The target was the molybdopterin synthase catalytic subunit from Pseudomonadota.

Target sequence: MKEFNITPNIVSLQSISAMVENNGIGARSVFEGIVRNTNDGHEVKKLEYECYESLAIKEGDQILDEAIEKFDLIDAFCVHRVGTLEIGETAVIVVTTSGHRDQSFKGCRYIIDEVKVRVPIWKKEHYADGETEWLKGAG

Starting minibinder sequence: DKESESDIIVKFAEKELEEIKKQPDKEYKKRVKVWIRWLNDLSAERVSSEEAKYLRKLAAEFEDLIEEIDQ

Here is the predicted structure of the unmutated complex.
Amino acid sequence: MKEFNITPNIVSLQSISAMVENNGIGARSVFEGIVRNTNDGHEVKKLEYECYESLAIKEGDQILDEAIEKFDLIDAFCVHRVGTLEIGETAVIVVTTSGHRDQSFKGCRYIIDEVKVRVPIWKKEHYADGETEWLKGAG
Amino acid sequence: DKESESDIIVKFAEKELEEIKKQPDKEYKKRVKVWIRWLNDLSAERVSSEEAKYLRKLAAEFEDLIEEIDQ
């Protein structure tokens, strides 16, 4: 199974795990991108994510197809949150499953690396001093 | 909905062009190729010939960027 989603709703591994069931699975890898309280020496207060949703889903779907083919994955899922996130909230989750662990590790890494480069997601960091800055990329 | 998305994509395309010209990173060619595809796809969807022309102009600027940096 394959799914790439963009959502304003809180994301958790539980919502993705319900979609990833198969008796042929021997390995599962999970990446979570979590909002931290610091970036480049600034204290980060909150993050705001924007994306171009229709292109994000199109690119995200292609990235998952590539990962499945390259690494012989059984399942590949990615969900990225948009809107305003608090410190400690999850911005992105990637889940891969495969028969053997190496493929799930490589697939998971491939997906997040390609999403950060190829998916039109931008984040606005809100610093404790009131300054803001738009940055390219997931995570 | 689509008009709001179009404004966002143009804003970030222009910003990306400037940033890559100043300091290309290791992955800039992948991003440029993605931008070219996006802008051409969006251009084909527009009813306004002026919007379509501007999107194609931006796509051409990304194409030129690869040649400029490689040269």

Every structure and binding outcome below was a computed prediction, not a measurement.

The first mutant was p.Arg31Pro/p.Trp38Met/p.Leu42Tyr. On the target, binder Arg31 had grazed Val117, Trp38 had covered Leu55, Glu59 and Arg118 through Pro120, and Leu42 had rested on Tyr52 and Leu55. With these swaps, the design ended up a weaker predicted binder. No reliable pose emerged, though a proline within helix 2 may have distorted it.

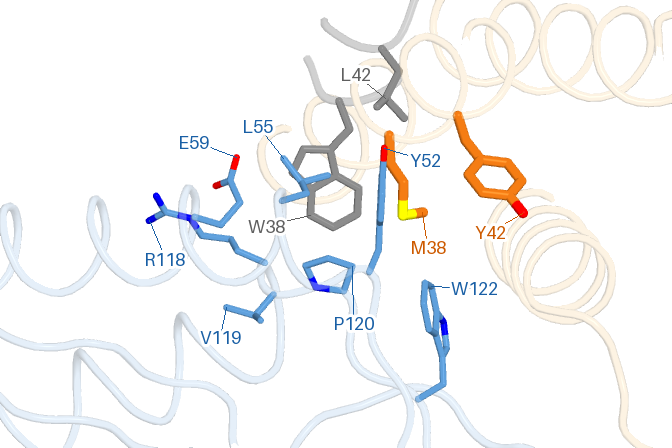
The p.Trp38Met/p.Leu42Tyr swaps near target Tyr52, Leu55 and Pro120, with old side chains gray, new ones orange and target residues blue. In every panel, a dashed line is a polar contact in that particular model; the text follows the consensus of the predictions, so the two can differ.

In p.Phe12Thr/p.Glu27His/p.Lys30Glu, Phe12 had lain against target Trp122 and Trp134, Glu27 had brushed target Val117, and Lys30 had formed a salt bridge with target Glu114. Modelling suggested poorer binding. The binder could not be placed with confidence; lost aromatic packing and an acid facing Glu114 were both plausible causes.

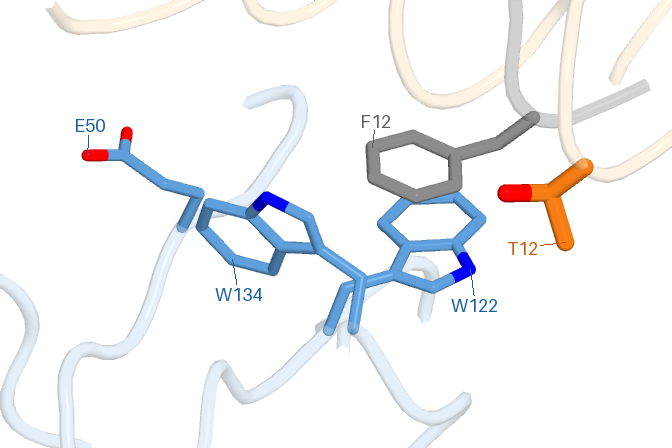
The p.Phe12Thr swap beside target Glu50, Trp122 and Trp134.

Mutant p.Lys30Arg/p.Trp38Met/p.Leu42Ile altered the partner of target Glu114 and both residues covering target Leu55. It was flagged as possibly leaving predicted affinity unchanged, and was not kept. Arg30 retained the salt bridge, Met38 reached target Leu55 and Pro120, and Ile42 packed as leucine had, so the essential chemistry apparently survived.

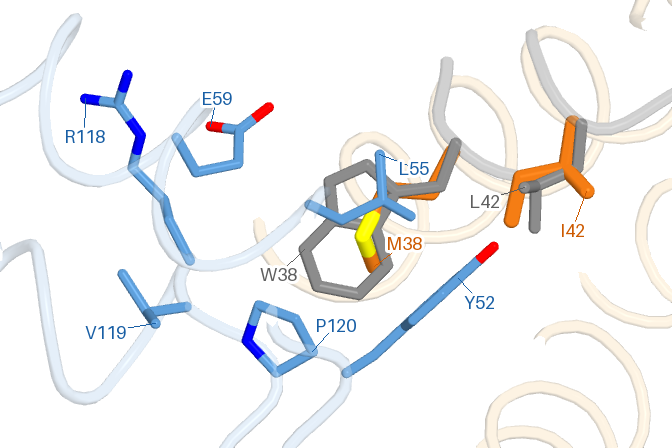
The p.Trp38Met/p.Leu42Ile swaps near target Tyr52, Leu55 and Pro120.

Before p.Ile9Glu/p.Glu16Lys/p.Glu27Ile, Ile9 had packed against target Tyr52 and Trp122, Glu16 had lacked a stable partner, and Glu27 had skimmed target Val117. For this binder, the combination was predicted to hinder binding. Placing a charge against aromatic rings may have been costly, but there was no trustworthy pose and no swap could be singled out.

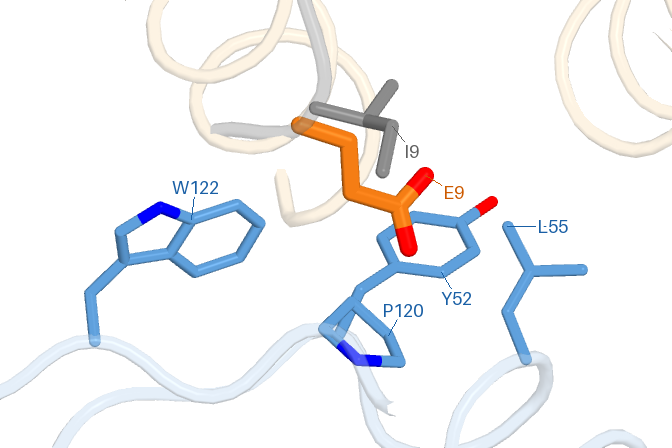
The p.Ile9Glu swap, overlaid on the earlier pose, near target Tyr52 and Trp122.

The p.Ser4Arg swap changed a loop residue with no lasting target contact. The mutant was expected to bind much like the best design so far, still the starting sequence. Arginine found no partner either, which probably explained the indifference.

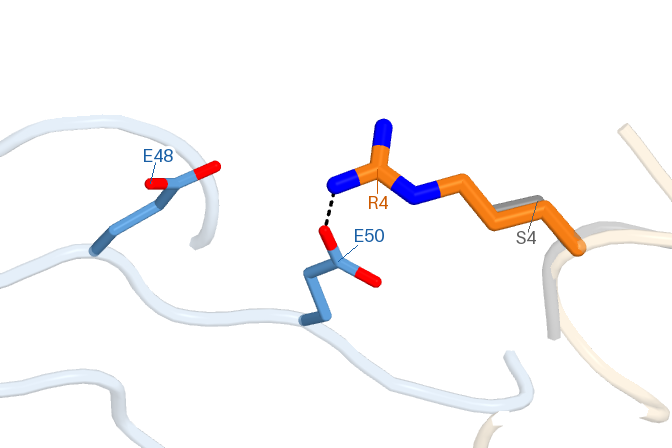
The p.Ser4Arg swap near target Glu48 and Glu50, with the old binder overlaid on the new pose.

In helix 1, p.Ile8Leu replaced a residue that just reached target Glu50. The calculation suggested unchanged binding, and the swap was set aside. Leu8 met target Trp122 and Trp134, and binder Glu16 paired with target Lys136, but these extra contacts brought no evident advantage.

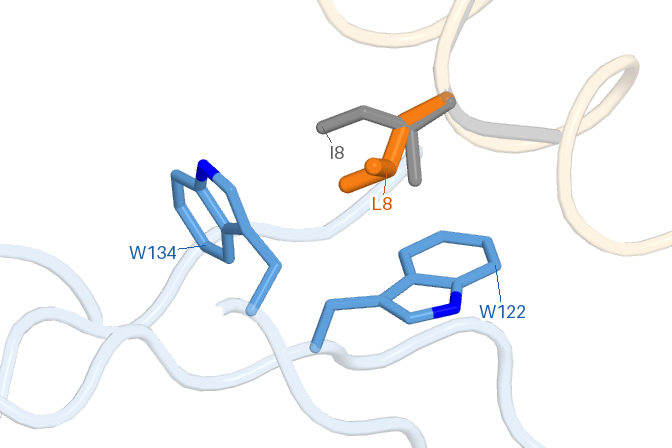
The p.Ile8Leu swap near target Trp122 and Trp134, with the old binder overlaid on the new pose.

Mutant p.Phe12Trp/p.Glu27Arg/p.Asp41Glu changed the ring on target Trp122 and Trp134, the loop residue near target Val117, and the acid paired with target Lys58. The prediction flagged it as possibly neutral for affinity. Arg27 made no stable contact, while Trp12 and Glu41 preserved their predecessors' interactions, presumably because each kept the same chemical character.

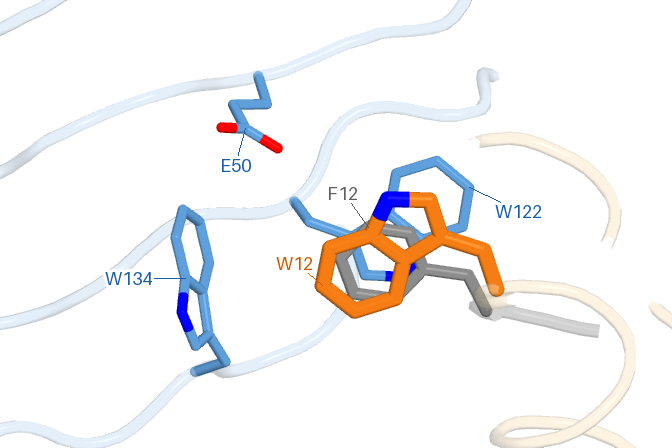
The p.Phe12Trp swap beside target Glu50, Trp122 and Trp134.

The p.Ile9Glu/p.Lys30Gln/p.Trp38Tyr mutant replaced side chains that had engaged target Tyr52, Glu114 and the Leu55 patch, respectively. For this binder, the set was modelled as binding-neutral. The pose was different: Glu9 and Tyr38 both hydrogen-bonded to target Tyr52, perhaps offsetting the salt bridge that Gln30 could not make.

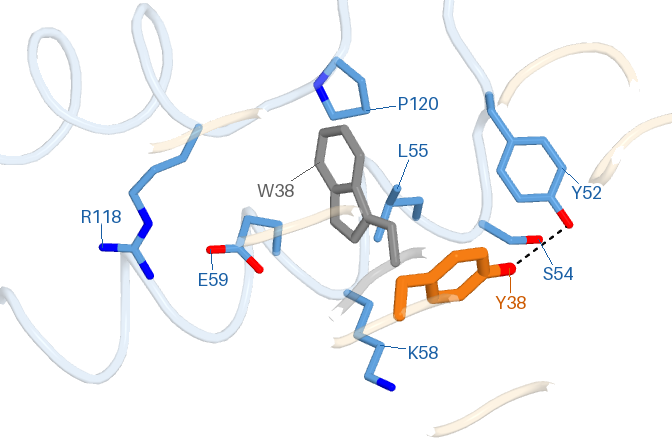
The p.Trp38Tyr swap among target Tyr52, Leu55 and Glu59.

In p.Lys30Phe/p.Arg37Lys/p.Trp38His, Lys30 and Arg37 had paired with target Glu114 and Glu59, and Trp38 had spanned the target's Leu55 patch. With all three swapped in, predicted binding ended up weaker. No dependable pose was available, but removing a charge while shrinking the large ring may have left helix 2 too little grip.

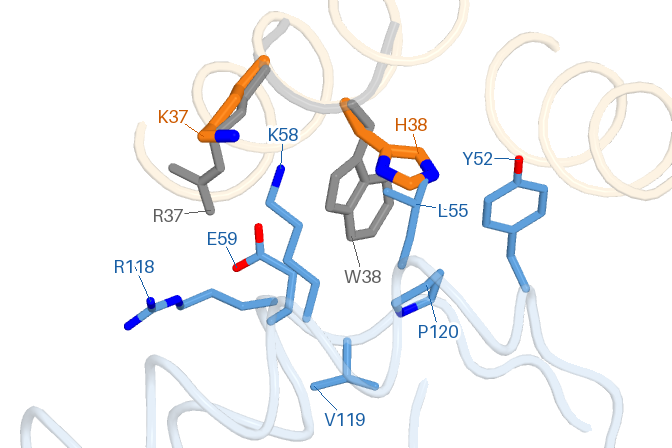
The p.Arg37Lys/p.Trp38His swaps, overlaid on the earlier pose, near target Leu55, Glu59 and Arg118.

The p.Arg46Lys swap concerned a loop residue at the edge of target Tyr52. Modelling indicated unchanged binding, so the starting sequence remained the best design so far. Lysine kept both the charge and the glancing contact, consistent with a peripheral role.

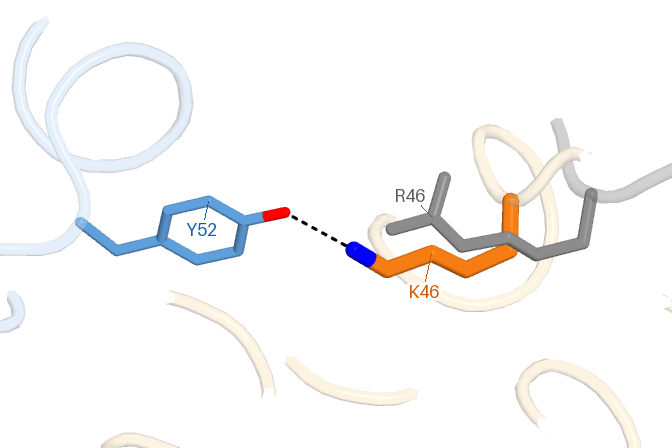
The p.Arg46Lys swap beside target Tyr52.

Mutant p.Leu42Phe enlarged a helix 2 residue that had rested on target Tyr52 and Leu55. It was flagged for a possible gain in predicted affinity and was carried forward. Phe42 itself held no steady contact. Instead the pose shifted, bringing binder Ile8 and Phe12 onto target Tyr52 and binder Lys15 onto target Trp122, so the benefit seemed indirect.

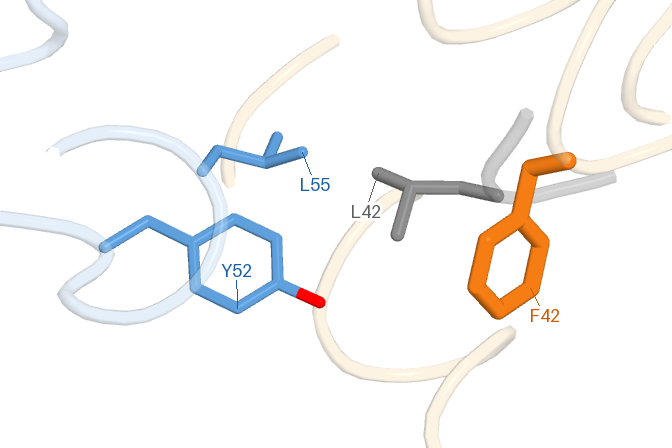
The p.Leu42Phe swap near target Tyr52 and Leu55.

On this background p.Ile8Leu was tried again, with Ile8 now lying against target Tyr52. For this binder, the swap was predicted to help binding greatly, and it was retained. Leu8 only grazed Tyr52, but binder Trp35 packed against that ring, Trp38 hydrogen-bonded to it, and Val34 reached target Leu55. Leucine may have let helix 2 settle closer in the shifted pose.

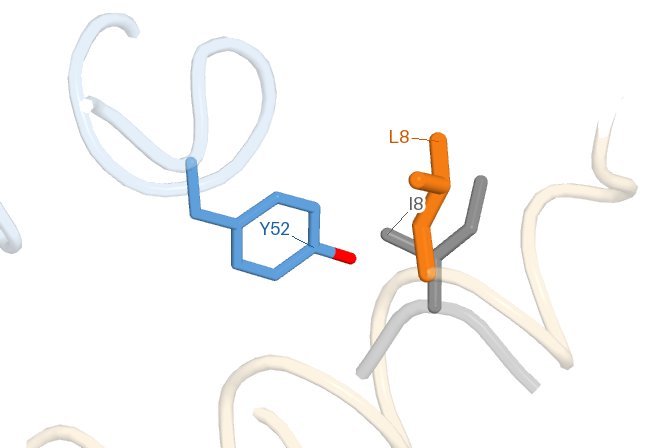
The p.Ile8Leu swap beside target Tyr52.

The p.Asp41Phe swap removed the helix 2 acid paired with target Lys58. The mutant ended up a far weaker predicted binder than the best design so far. Phe41 reached target Tyr52 and Leu55, but the pose moved and binder Lys15 lost its salt bridge to target Glu50. The new packing apparently could not repay the lost charge pairs.

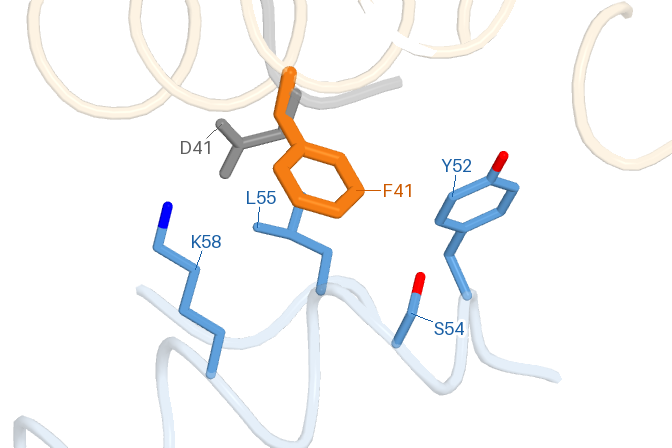
The p.Asp41Phe swap near target Tyr52, Leu55 and Lys58, with the old binder overlaid on the new pose.

Mutant p.Ser6Ala changed a helix 1 residue without a stable target partner. The calculation suggested much poorer binding. Ala6 had no partner either, yet the recently gained contacts of binder Val34, Trp35 and Trp38 disappeared. Nothing at position 6 explained that distant effect.

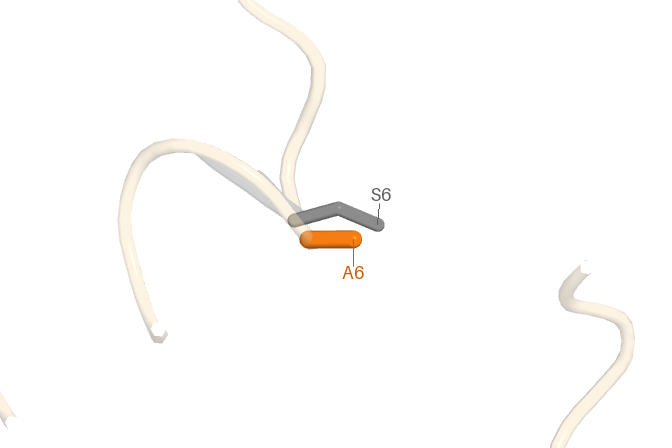
The p.Ser6Ala swap, with no target residue near enough to draw.

In p.Ser6Ala/p.Ile9Ala/p.Lys30Arg, the same swap accompanied changes to Ile9, which had touched target Tyr52, and Lys30, which had engaged target Glu114 and Val117. The prediction flagged a possible affinity gain, and all three were carried forward. Arg30 kept both contacts despite nearby target Arg118, while Ala9 scarcely reached Tyr52 and binder Glu5 let go of it. Reduced crowding there may have helped, but the credit could not be assigned; the effect of p.Ser6Ala was evidently altered or outweighed by its companions.

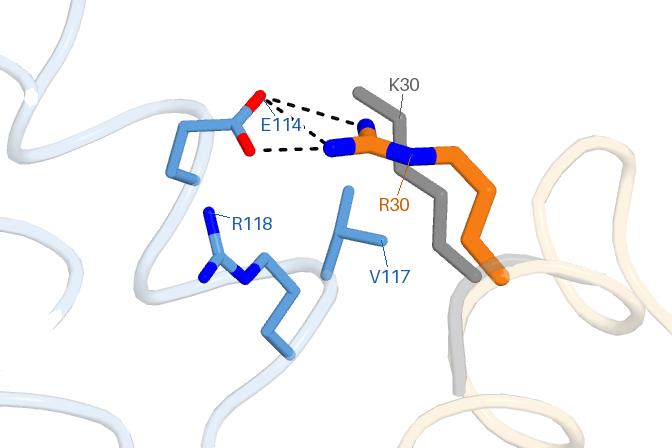
The p.Lys30Arg swap among target Glu114, Val117 and Arg118.

The p.Glu5Trp swap replaced a helix 1 residue now hydrogen-bonded to target Ser54. For this binder, it was predicted to hinder binding severely. Trp5 lay against target Cys51, Tyr52 and Trp122 in a different pose, suggesting that it competed for the surface occupied by binder Phe12.

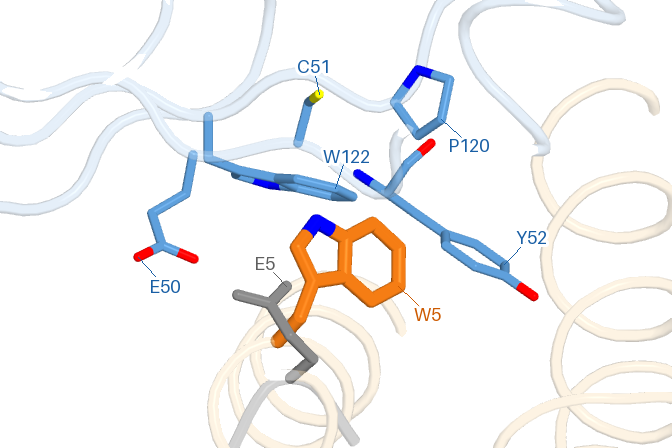
The p.Glu5Trp swap near target Cys51, Tyr52 and Trp122, with the old binder overlaid on the new pose.

Mutant p.Lys11Glu reversed the charge of a helix 1 residue with no persistent target contact. With this swap, modelled binding ended up far weaker. Glu11 sat near the like charge of target Glu50, making repulsion the likely cause.

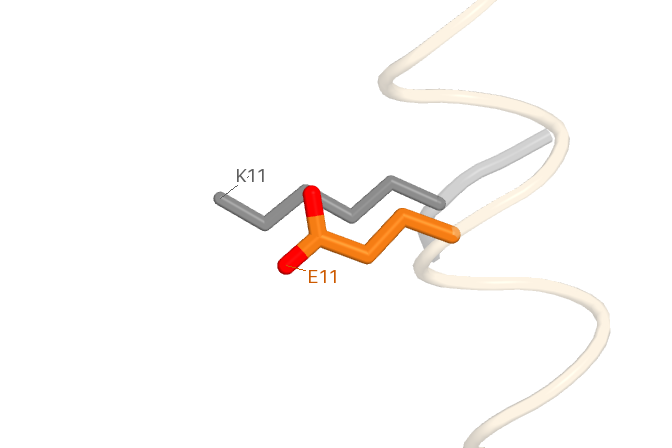
The p.Lys11Glu swap, shown without target residues.

The p.Trp35Ala swap removed a helix 2 ring that had bridged target Tyr52, Leu55 and Trp122. Modelling suggested much poorer binding. Ala35 held none of these contacts, and binder Val34 lost target Leu55 and Glu59, implying that the tryptophan also supported neighbouring packing.

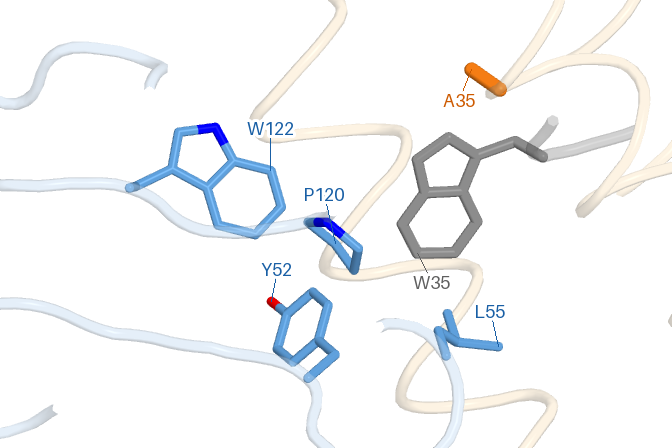
The p.Trp35Ala swap among target Tyr52, Leu55, Pro120 and Trp122.

In p.Phe12Leu, the original ring had nestled among target Glu50, Cys51, Tyr52 and Trp122. The mutant was flagged for a possible large loss of predicted affinity. Leu12 met target Trp122 and Trp134 in a different pose, probably because a smaller, branched side chain could not fill the site as a flat ring had.

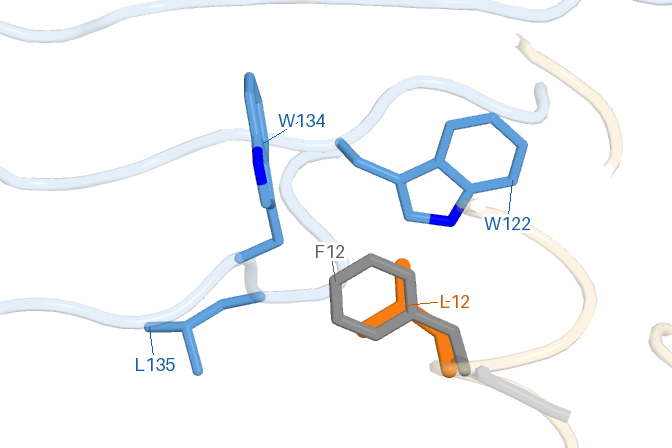
The p.Phe12Leu swap near target Trp122 and Trp134, with the old binder overlaid on the new pose.

The best design overall carried p.Ser6Ala/p.Ile8Leu/p.Ile9Ala/p.Lys30Arg/p.Leu42Phe. Its interface was confidently modelled, and it was predicted to bind far better than the start.

Final sequence: DKESEADLAVKFAEKELEEIKKQPDKEYKRRVKVWIRWLNDFSAERVSSEEAKYLRKLAAEFEDLIEEIDQ

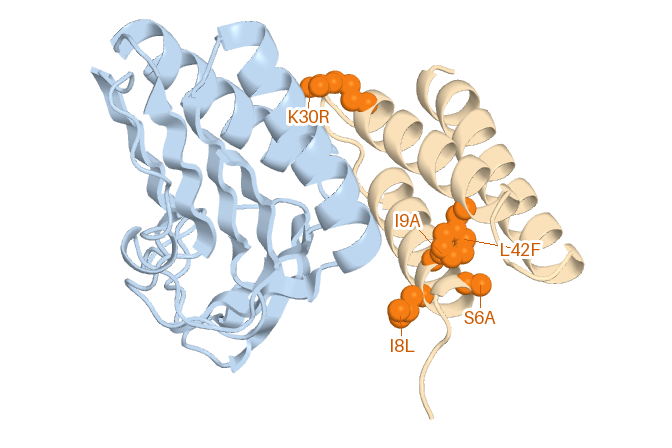
The final complex, with the target pale blue, the binder pale orange and side chains differing from the start as orange spheres.

The predictions favored an aromatic core over target Tyr52, Leu55 and Trp122. Binder Phe12 and Trp35 had the clearest support, since shrinking either alone was very costly. Trp38 added packing and a hydrogen bond to target Tyr52, although methionine and tyrosine had been tolerated there in early combinations, and Val34 supplied a compact hydrophobic neighbour. Around this core, complementary charges were favored: binder Lys15, Arg30 and Arg37 faced target Glu50, Glu114 and Glu59, and binder Asp41 faced target Lys58. Leu8 and Phe42 seemed to act through the seating of the binder, and Leu8 helped only once Phe42 was present.

The predictions disfavored an acid at binder position 11, near target Glu50, and bulky rings in place of the polar contacts at positions 5 and 41. Those rings gained packing but displaced the binder, so new contacts appeared worthwhile only when the aromatic core and its surrounding salt bridges stayed in place.